An exposed aromatic surface bordered by charges poses a double problem for a binder: it has to cover flat, water-shy rings while accommodating the polar groups around them. The cold shock-like protein CspG presents such a surface on its β-strands, and here a helical minibinder of 94 residues is set against it.

Target sequence: MSNSTTGLVKWFNEEKGFGFITQDNGGDDVFVHFRSITSDGFKTLAEGQKVSFEVEQGQKGLQAANVVAL

Starting binder sequence: SPPPSEKTLEELISFLEKAIKKAKKENLSNKELKKIDKKFSKRVDASGNPMLINQIGAQKNHFVEVMPGESYLTLLEMYLIIAEHMLKDVRAAQ

Computation, rather than measurement, supplies every structure and every verdict on whether a change strengthens, weakens or maintains binding.

The target's rings are Trp11, Phe18, Phe20, Phe31 and His33, bordered by Lys10, Lys16, Asp29 and a loop running from Gly58 to Gly61. The binder lays helix 3 across Phe20, Phe31, His33 and that loop, and helix 4 across Trp11 and Phe18. Its Asp45, Glu77 and Asp89 form salt bridges with target Lys60, Lys16 and Lys10, respectively. Each mutant is made from the running best, initially the starting design, and compared with it.

The first mutant combines p.Glu77Asn and p.Ile82Tyr in helix 4, and ranks far worse. Neutral Asn77 only grazes target Lys16, where glutamate forms a salt bridge. Tyr82 keeps the isoleucine's contacts with target Trp11 and Phe20 but loses Phe18. More distant contacts also lapse, including the Asp45 salt bridge. Either the missing charge or the bulkier ring could be responsible.

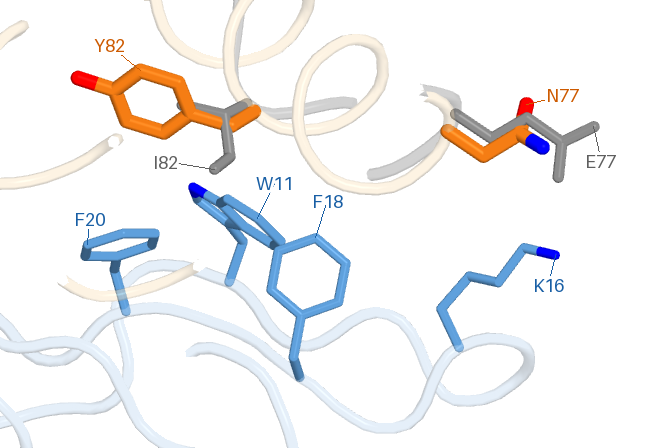
Replacements p.Ile82Tyr and p.Glu77Asn near target Trp11, Lys16, Phe18 and Phe20, with old side chains gray, new ones orange and target residues blue. Throughout, dashed lines are the polar contacts of just the one model drawn; the text goes by what most predictions agree on, which may be fewer bonds.

Together, p.Asn54Leu, p.Gln55Thr and p.Ala58Trp in helix 3 are predicted to destabilize the complex severely. In the running best, Asn54 rests on target Gly61, Gln55 meets Phe20 and hydrogen-bonds to Asp29, and Ala58 fits against Phe31 and Gly61. The mutant cannot be placed reliably. Tryptophan may overfill the alanine's space, but that remains an inference.

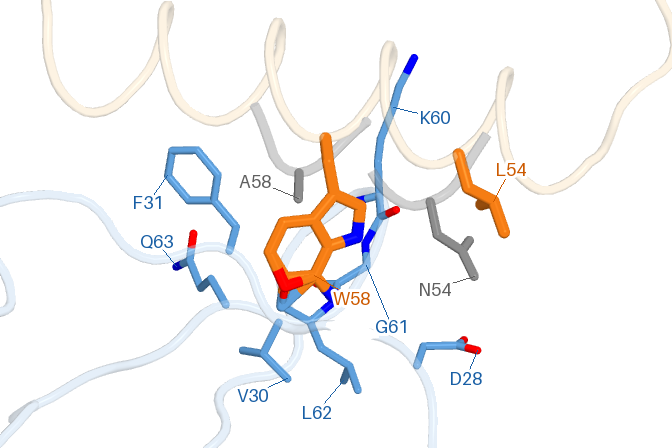
Replacements p.Ala58Trp and p.Asn54Leu beside target Phe31, Lys60, Gly61 and Leu62.

With p.Gln55Tyr alone, predicted binding is improved. Like glutamine, the tyrosine lies against target Phe20 and hydrogen-bonds to Asp29, but it also packs against Asp29 and adds a hydrogen bond to Lys10. A ring tipped with a hydroxyl plausibly suits this boundary between aromatic and charged surface. The mutant becomes the running best.

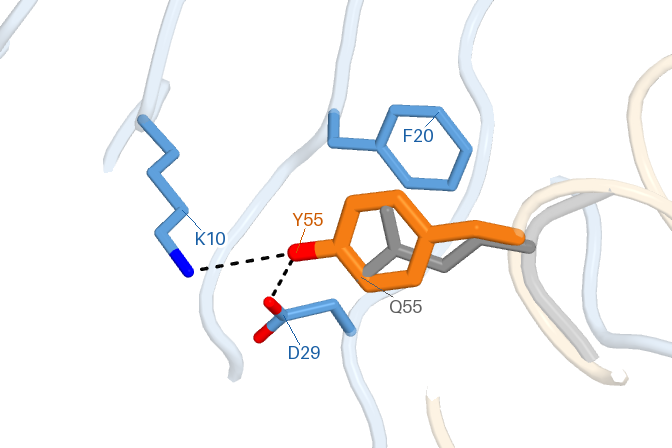
Replacement p.Gln55Tyr with target Lys10, Phe20 and Asp29.

The pair p.Ala58Ser and p.Ile81Leu is predicted to be strongly deleterious. Binder Ala58 sits against target Phe31 and Gly61, while Ile81, in helix 4, nestles among Trp11, Asn13, Lys16 and Phe18. No dependable model of the new complex emerges. Although both changes look conservative, one brings a hydroxyl to a nonpolar contact and the other moves a branch point, and either might spoil a close fit.

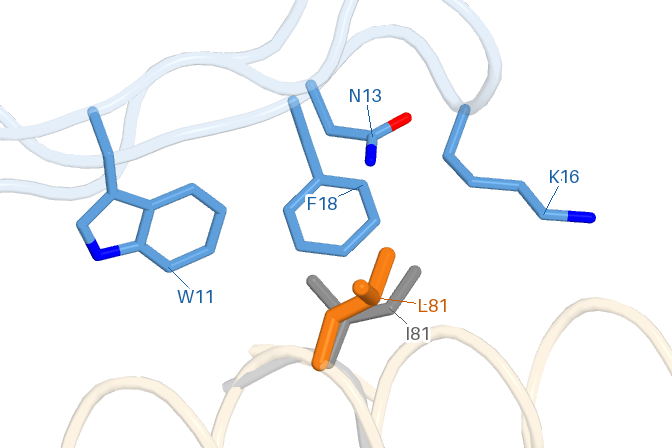
Replacement p.Ile81Leu among target Trp11, Asn13, Lys16 and Phe18.

A mutant carrying p.Gly57Ala and p.Glu77Gly ranks much worse. In helix 3, alanine packs against target Lys60, which glycine only skims. In helix 4, Gly77 gives up the salt bridge to target Lys16, and neighbouring Met78 also loses touch with that lysine. Glycine both removes the charge and tends to loosen a helix, though the alanine may share the blame.

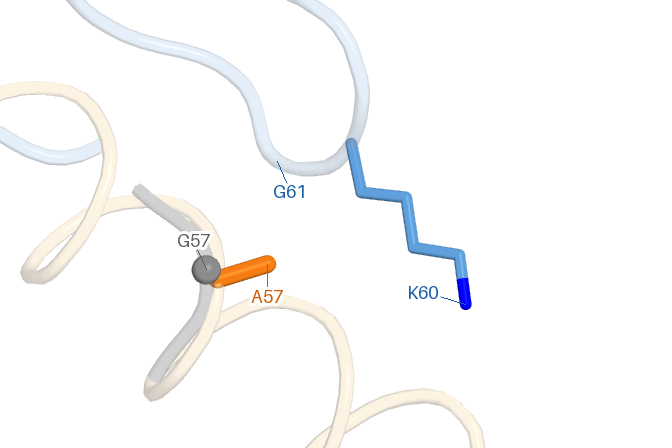
Replacement p.Gly57Ala beside target Lys60 and Gly61.

Predicted binding is also sharply reduced when p.Gly57Ala accompanies p.His85Thr. Binder Gly57 lies at the edge of target Lys60, and His85, in helix 4, rests on Trp11. Threonine is shorter and has no ring to lay against the indole. The mutant's position on the target is uncertain, so its contacts cannot test that explanation.

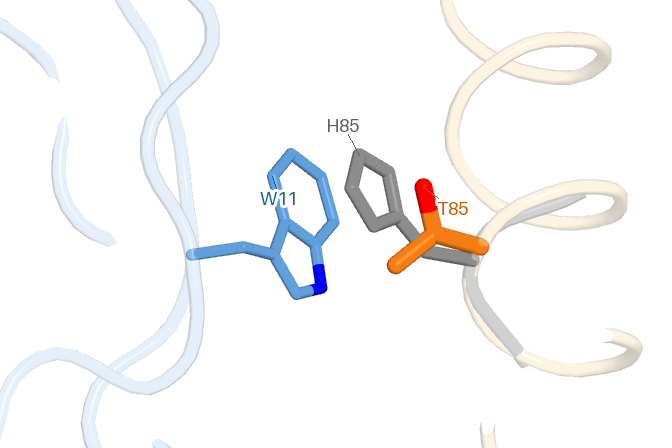
Replacement p.His85Thr near target Trp11, with the mutant laid onto the earlier design's pose.

Combining p.Gln59Asp with p.Glu77Lys is predicted to destabilize the complex greatly, and leaves no trustworthy binding geometry. In the running best, the binder's Gln59 packs against target Phe31 from helix 3, and Glu77 pairs with Lys16. The replacements would put a carboxylate beside a hydrophobic ring and a positive charge beside another positive charge, both plausible penalties.

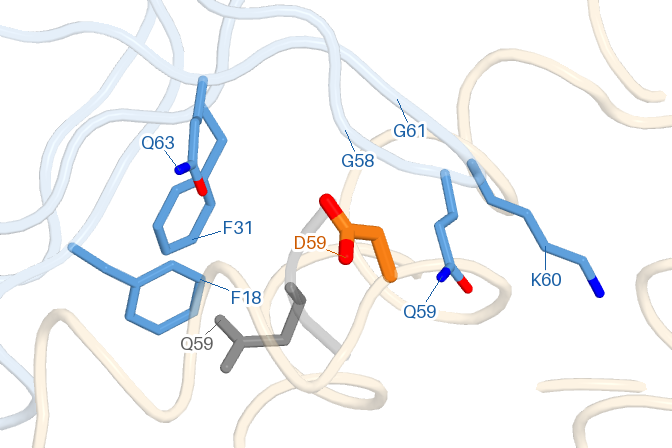
Replacement p.Gln59Asp near target Phe18, Phe31 and the Gly58–Gly61 loop, with the mutant laid onto the earlier design's pose.

On its own, p.Gln59Asn ranks far worse. Shortening the side chain by a methylene removes its contact with target Phe31, and asparagine finds no lasting partner. The binder also loses the Asp45 salt bridge, the Met78 contact with target Lys16 and a hydrogen bond from Asn54 to the backbone of target Asp29. A short polar group may suit this position poorly, but the local change hardly explains such scattered losses.

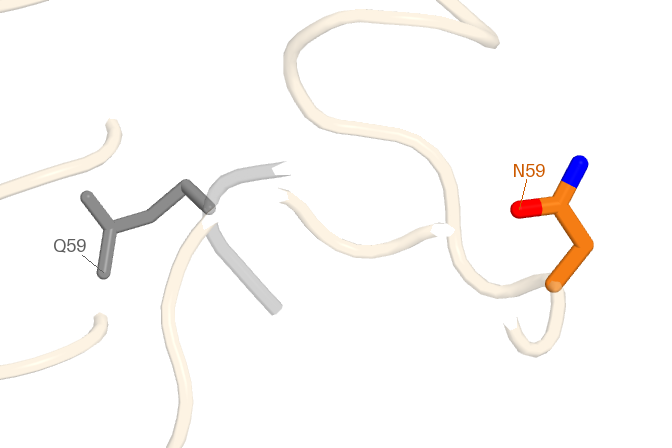
Replacement p.Gln59Asn, with the old binder laid onto the new pose and no target residue close enough to be drawn.

The helix 3 replacements p.Tyr55Ile and p.Gly57Gln are predicted to be highly deleterious. Isoleucine keeps none of the tyrosine's contacts with target Lys10, Phe20 and Asp29, while glutamine, like glycine, only brushes target Lys60. Binder Val66 gains contact with target His33, but Asn54 loses its hydrogen bonds to the backbone of target Asp29 and Leu62. Hydrophobicity alone seems a poor substitute for tyrosine, although the glutamine may also contribute.

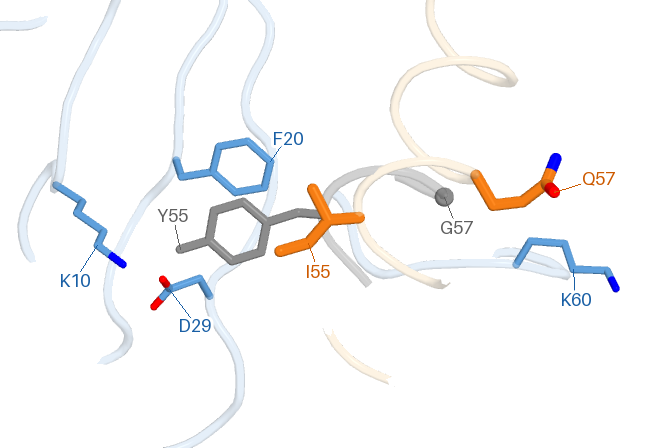
Replacements p.Tyr55Ile and p.Gly57Gln with target Lys10, Phe20, Asp29 and Lys60.

Three consecutive replacements in helix 3, p.Lys60His, p.Asn61Asp and p.His62Phe, are predicted to stabilize the complex. Where Asn61 only skirts the target's loop, Asp61 settles against it and hydrogen-bonds to the backbone of target Gln59, Lys60 and Gly61. A carboxylate is well suited to gathering backbone NH groups in this way. Phe62 forgoes the histidine's hydrogen bond to target His33, but still packs on Phe31 and His33 and now reaches Gln63. The binder's new His60 makes only glancing contact with target Lys60, and the Asp45 salt bridge is lost. Individual contributions cannot be separated, and all three replacements enter the running best.

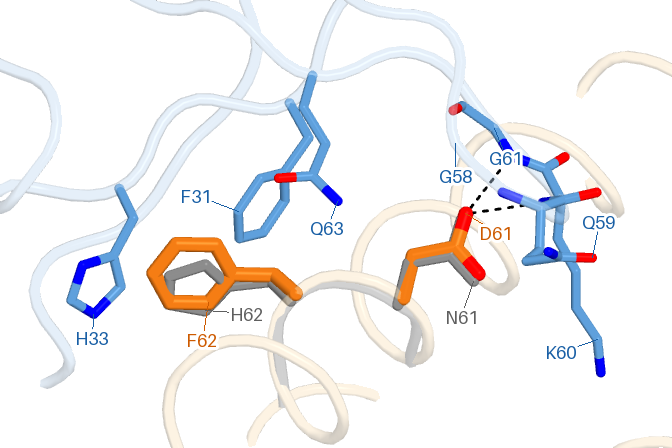
Replacements p.Asn61Asp and p.His62Phe with target Phe31, His33, the Gly58–Gly61 loop and Gln63.

For p.Tyr55Phe, p.Ile81Val and p.Asp89Gln together, predicted binding is greatly reduced. The replacements remove the hydroxyl available to target Lys10 and Asp29, trim the side chain lodged by Trp11 and Phe18, and neutralize the helix 4 partner of Lys10. That lysine would thus lose its polar partners on both helices, but the modelled complex is too uncertain to show which loss matters.

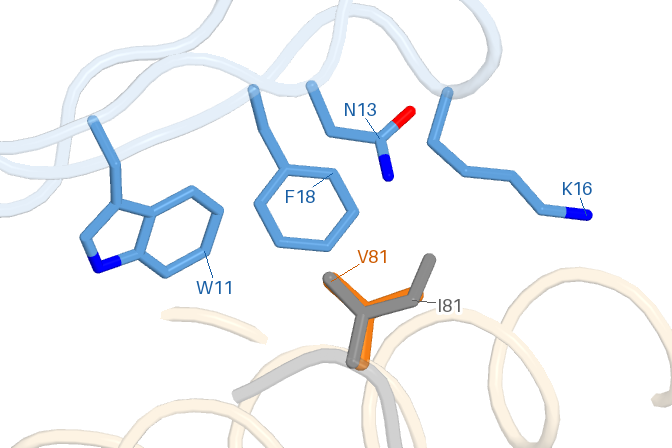
Replacement p.Ile81Val among target Trp11, Asn13, Lys16 and Phe18.

The mutant with p.Ala58Phe and p.Phe62Ser ranks far below the running best. Phe58 retains the alanine's contacts with target Phe31 and Gly61 and extends to Leu62 and Gln63, whereas Ser62 keeps only Phe31, releasing His33 and Gln63. Other binder residues pick up target Phe18 and His33, yet Asn54 and Asp61 lose hydrogen bonds to the target's backbone. Moving the ring one helical turn may disturb how helix 3 sits, despite the added contacts.

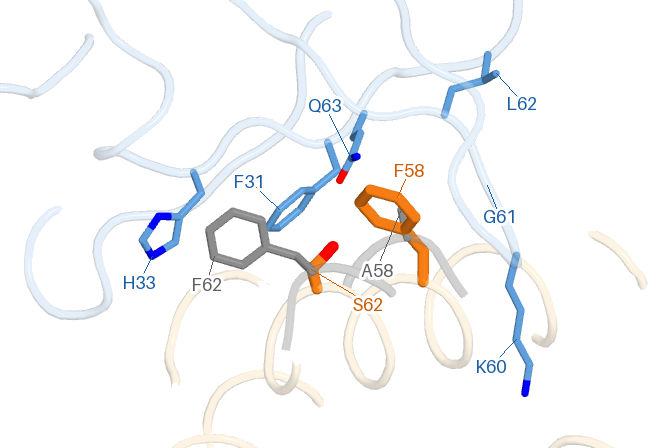
Replacements p.Ala58Phe and p.Phe62Ser with target Phe31, His33, Gly61, Leu62 and Gln63.

Pairing p.Asn54Val with p.Phe62Asn is predicted to be very deleterious. Valine cannot reproduce the amide's hydrogen bonds to the backbone of target Asp29 and Leu62, and merely grazes the loop. Asn62 still meets target Phe31 and His33, but no longer Gln63. Binder Asp61 loses part of its hold on the loop, and new contacts from Met67 and Glu77 evidently do not compensate.

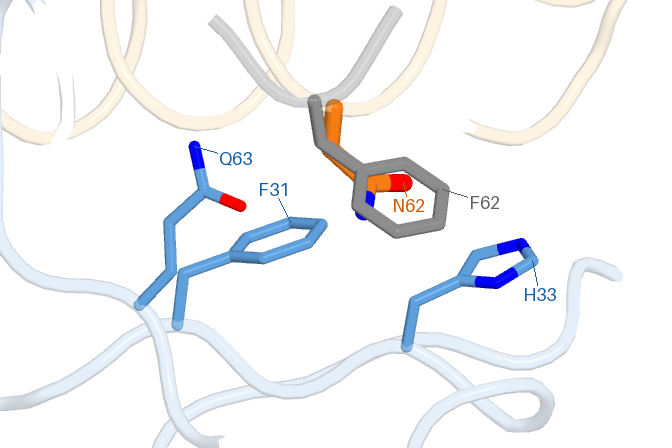
Replacement p.Phe62Asn beside target Phe31, His33 and Gln63.

The combination of p.Tyr55Asp, p.Phe62Leu and p.Ile81Arg ranks far worse, with no convincing placement on the target. Aspartate would face target Asp29 instead of hydrogen-bonding to it as tyrosine does, leucine would remove the ring against Phe31 and His33, and arginine would bring positive charge into the isoleucine's niche beside Lys16. Repulsion and poorer packing are both reasonable suspects.

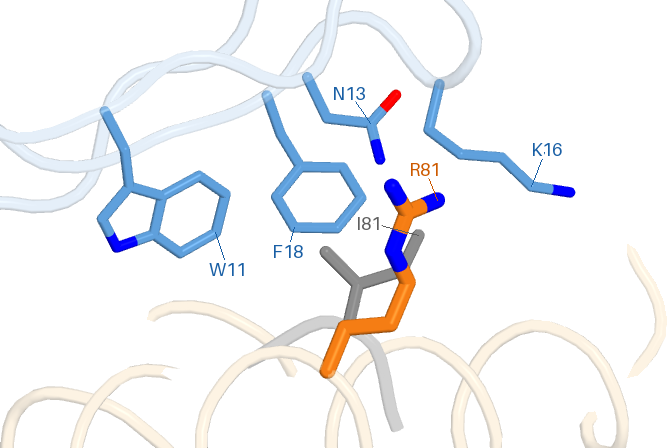
Replacement p.Ile81Arg among target Trp11, Asn13, Lys16 and Phe18.

Introducing p.Gln59Ala and p.Thr74Tyr is predicted to be beneficial. Alanine preserves the contact with target Phe31, so the binder's position 59 does not need a long side chain. In helix 4, Thr74 has no persistent partner, whereas tyrosine packs against target Lys16 and hydrogen-bonds to both its backbone and His33. Binder Glu65 gains a hydrogen bond to target Gln63 and the Asp45 salt bridge returns, while Glu77 takes over from Met78 in packing against Lys16. The tyrosine's reach is an appealing explanation, though alanine also favours a helix. Both are carried forward in the running best.

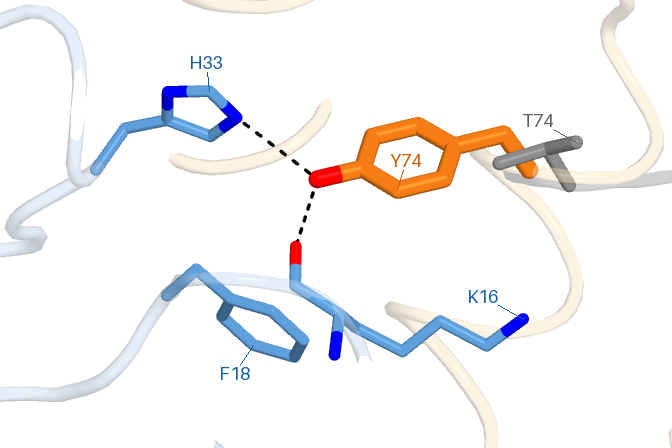
Replacement p.Thr74Tyr with target Lys16, Phe18 and His33.

The single replacement p.Gly57Arg is predicted to destabilize the complex substantially. Arginine packs against target Lys60, where glycine only skims the loop. The binder loses the Asp45 salt bridge, the Asp61 contact with target Gly58 and the Tyr74 hydrogen bond to His33. Since mutants with alanine or glutamine here also fare badly, crowding of the loop is a plausible common cause, perhaps compounded by arginine's charge.

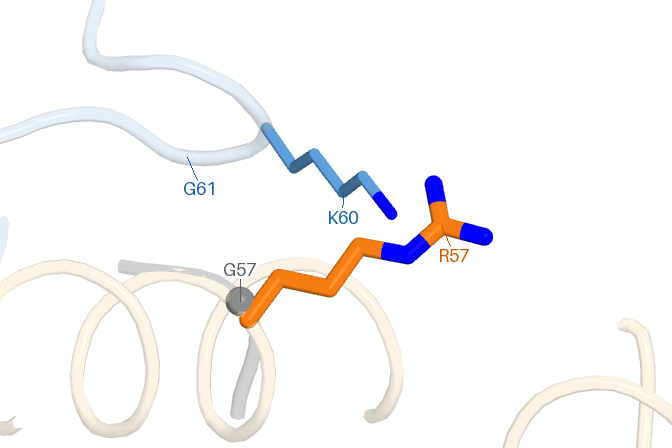
Replacement p.Gly57Arg beside target Lys60 and Gly61.

The best design overall therefore carries p.Gln55Tyr, p.Gln59Ala, p.Lys60His, p.Asn61Asp, p.His62Phe and p.Thr74Tyr. It ranks far better than the starting design, and its interface is predicted with confidence.

Final binder sequence: SPPPSEKTLEELISFLEKAIKKAKKENLSNKELKKIDKKFSKRVDASGNPMLINYIGAAHDFFVEVMPGESYLYLLEMYLIIAEHMLKDVRAAQ

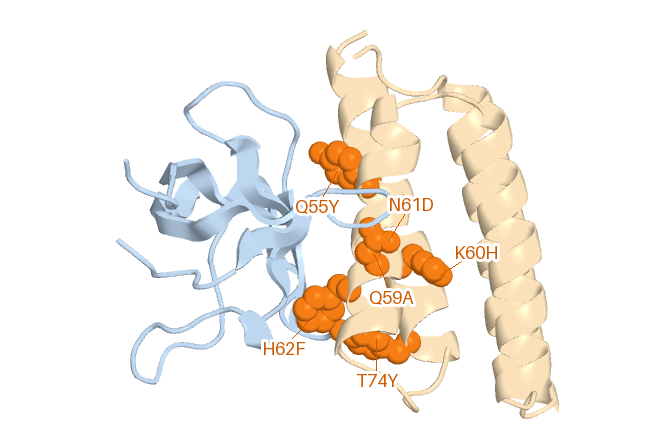
The whole final complex, with the target pale blue, the binder pale orange and side chains that differ from the start as orange spheres.

For this target, the predictions favour close nonpolar packing over the rings, edged with well-placed polar groups. In binder helix 3, that means small Ala58 and Ala59 against target Phe31, and aromatic Phe62 across Phe31 and His33. In helix 4, Met78, Ile81, Ile82 and His85 cover the patch around target Trp11 and Phe18. At the border, the binder's Tyr55 and Tyr74 combine packing with hydrogen bonds, Asn54 and Asp61 engage the target's backbone, and acidic residues at 45, 77 and 89 meet its lysines.

The predictions argue against adding a side chain at binder position 57, bulk at 58 or a short polar group at 59, and against removing the ring at 55 or 62, reshaping Ile81 or giving up the negative charge at 77. The firmest evidence comes from single replacements, which favour tyrosine over glutamine at 55 and disfavour arginine at 57 and asparagine at 59. The other preferences are inferred from modelled contacts and from replacements made together.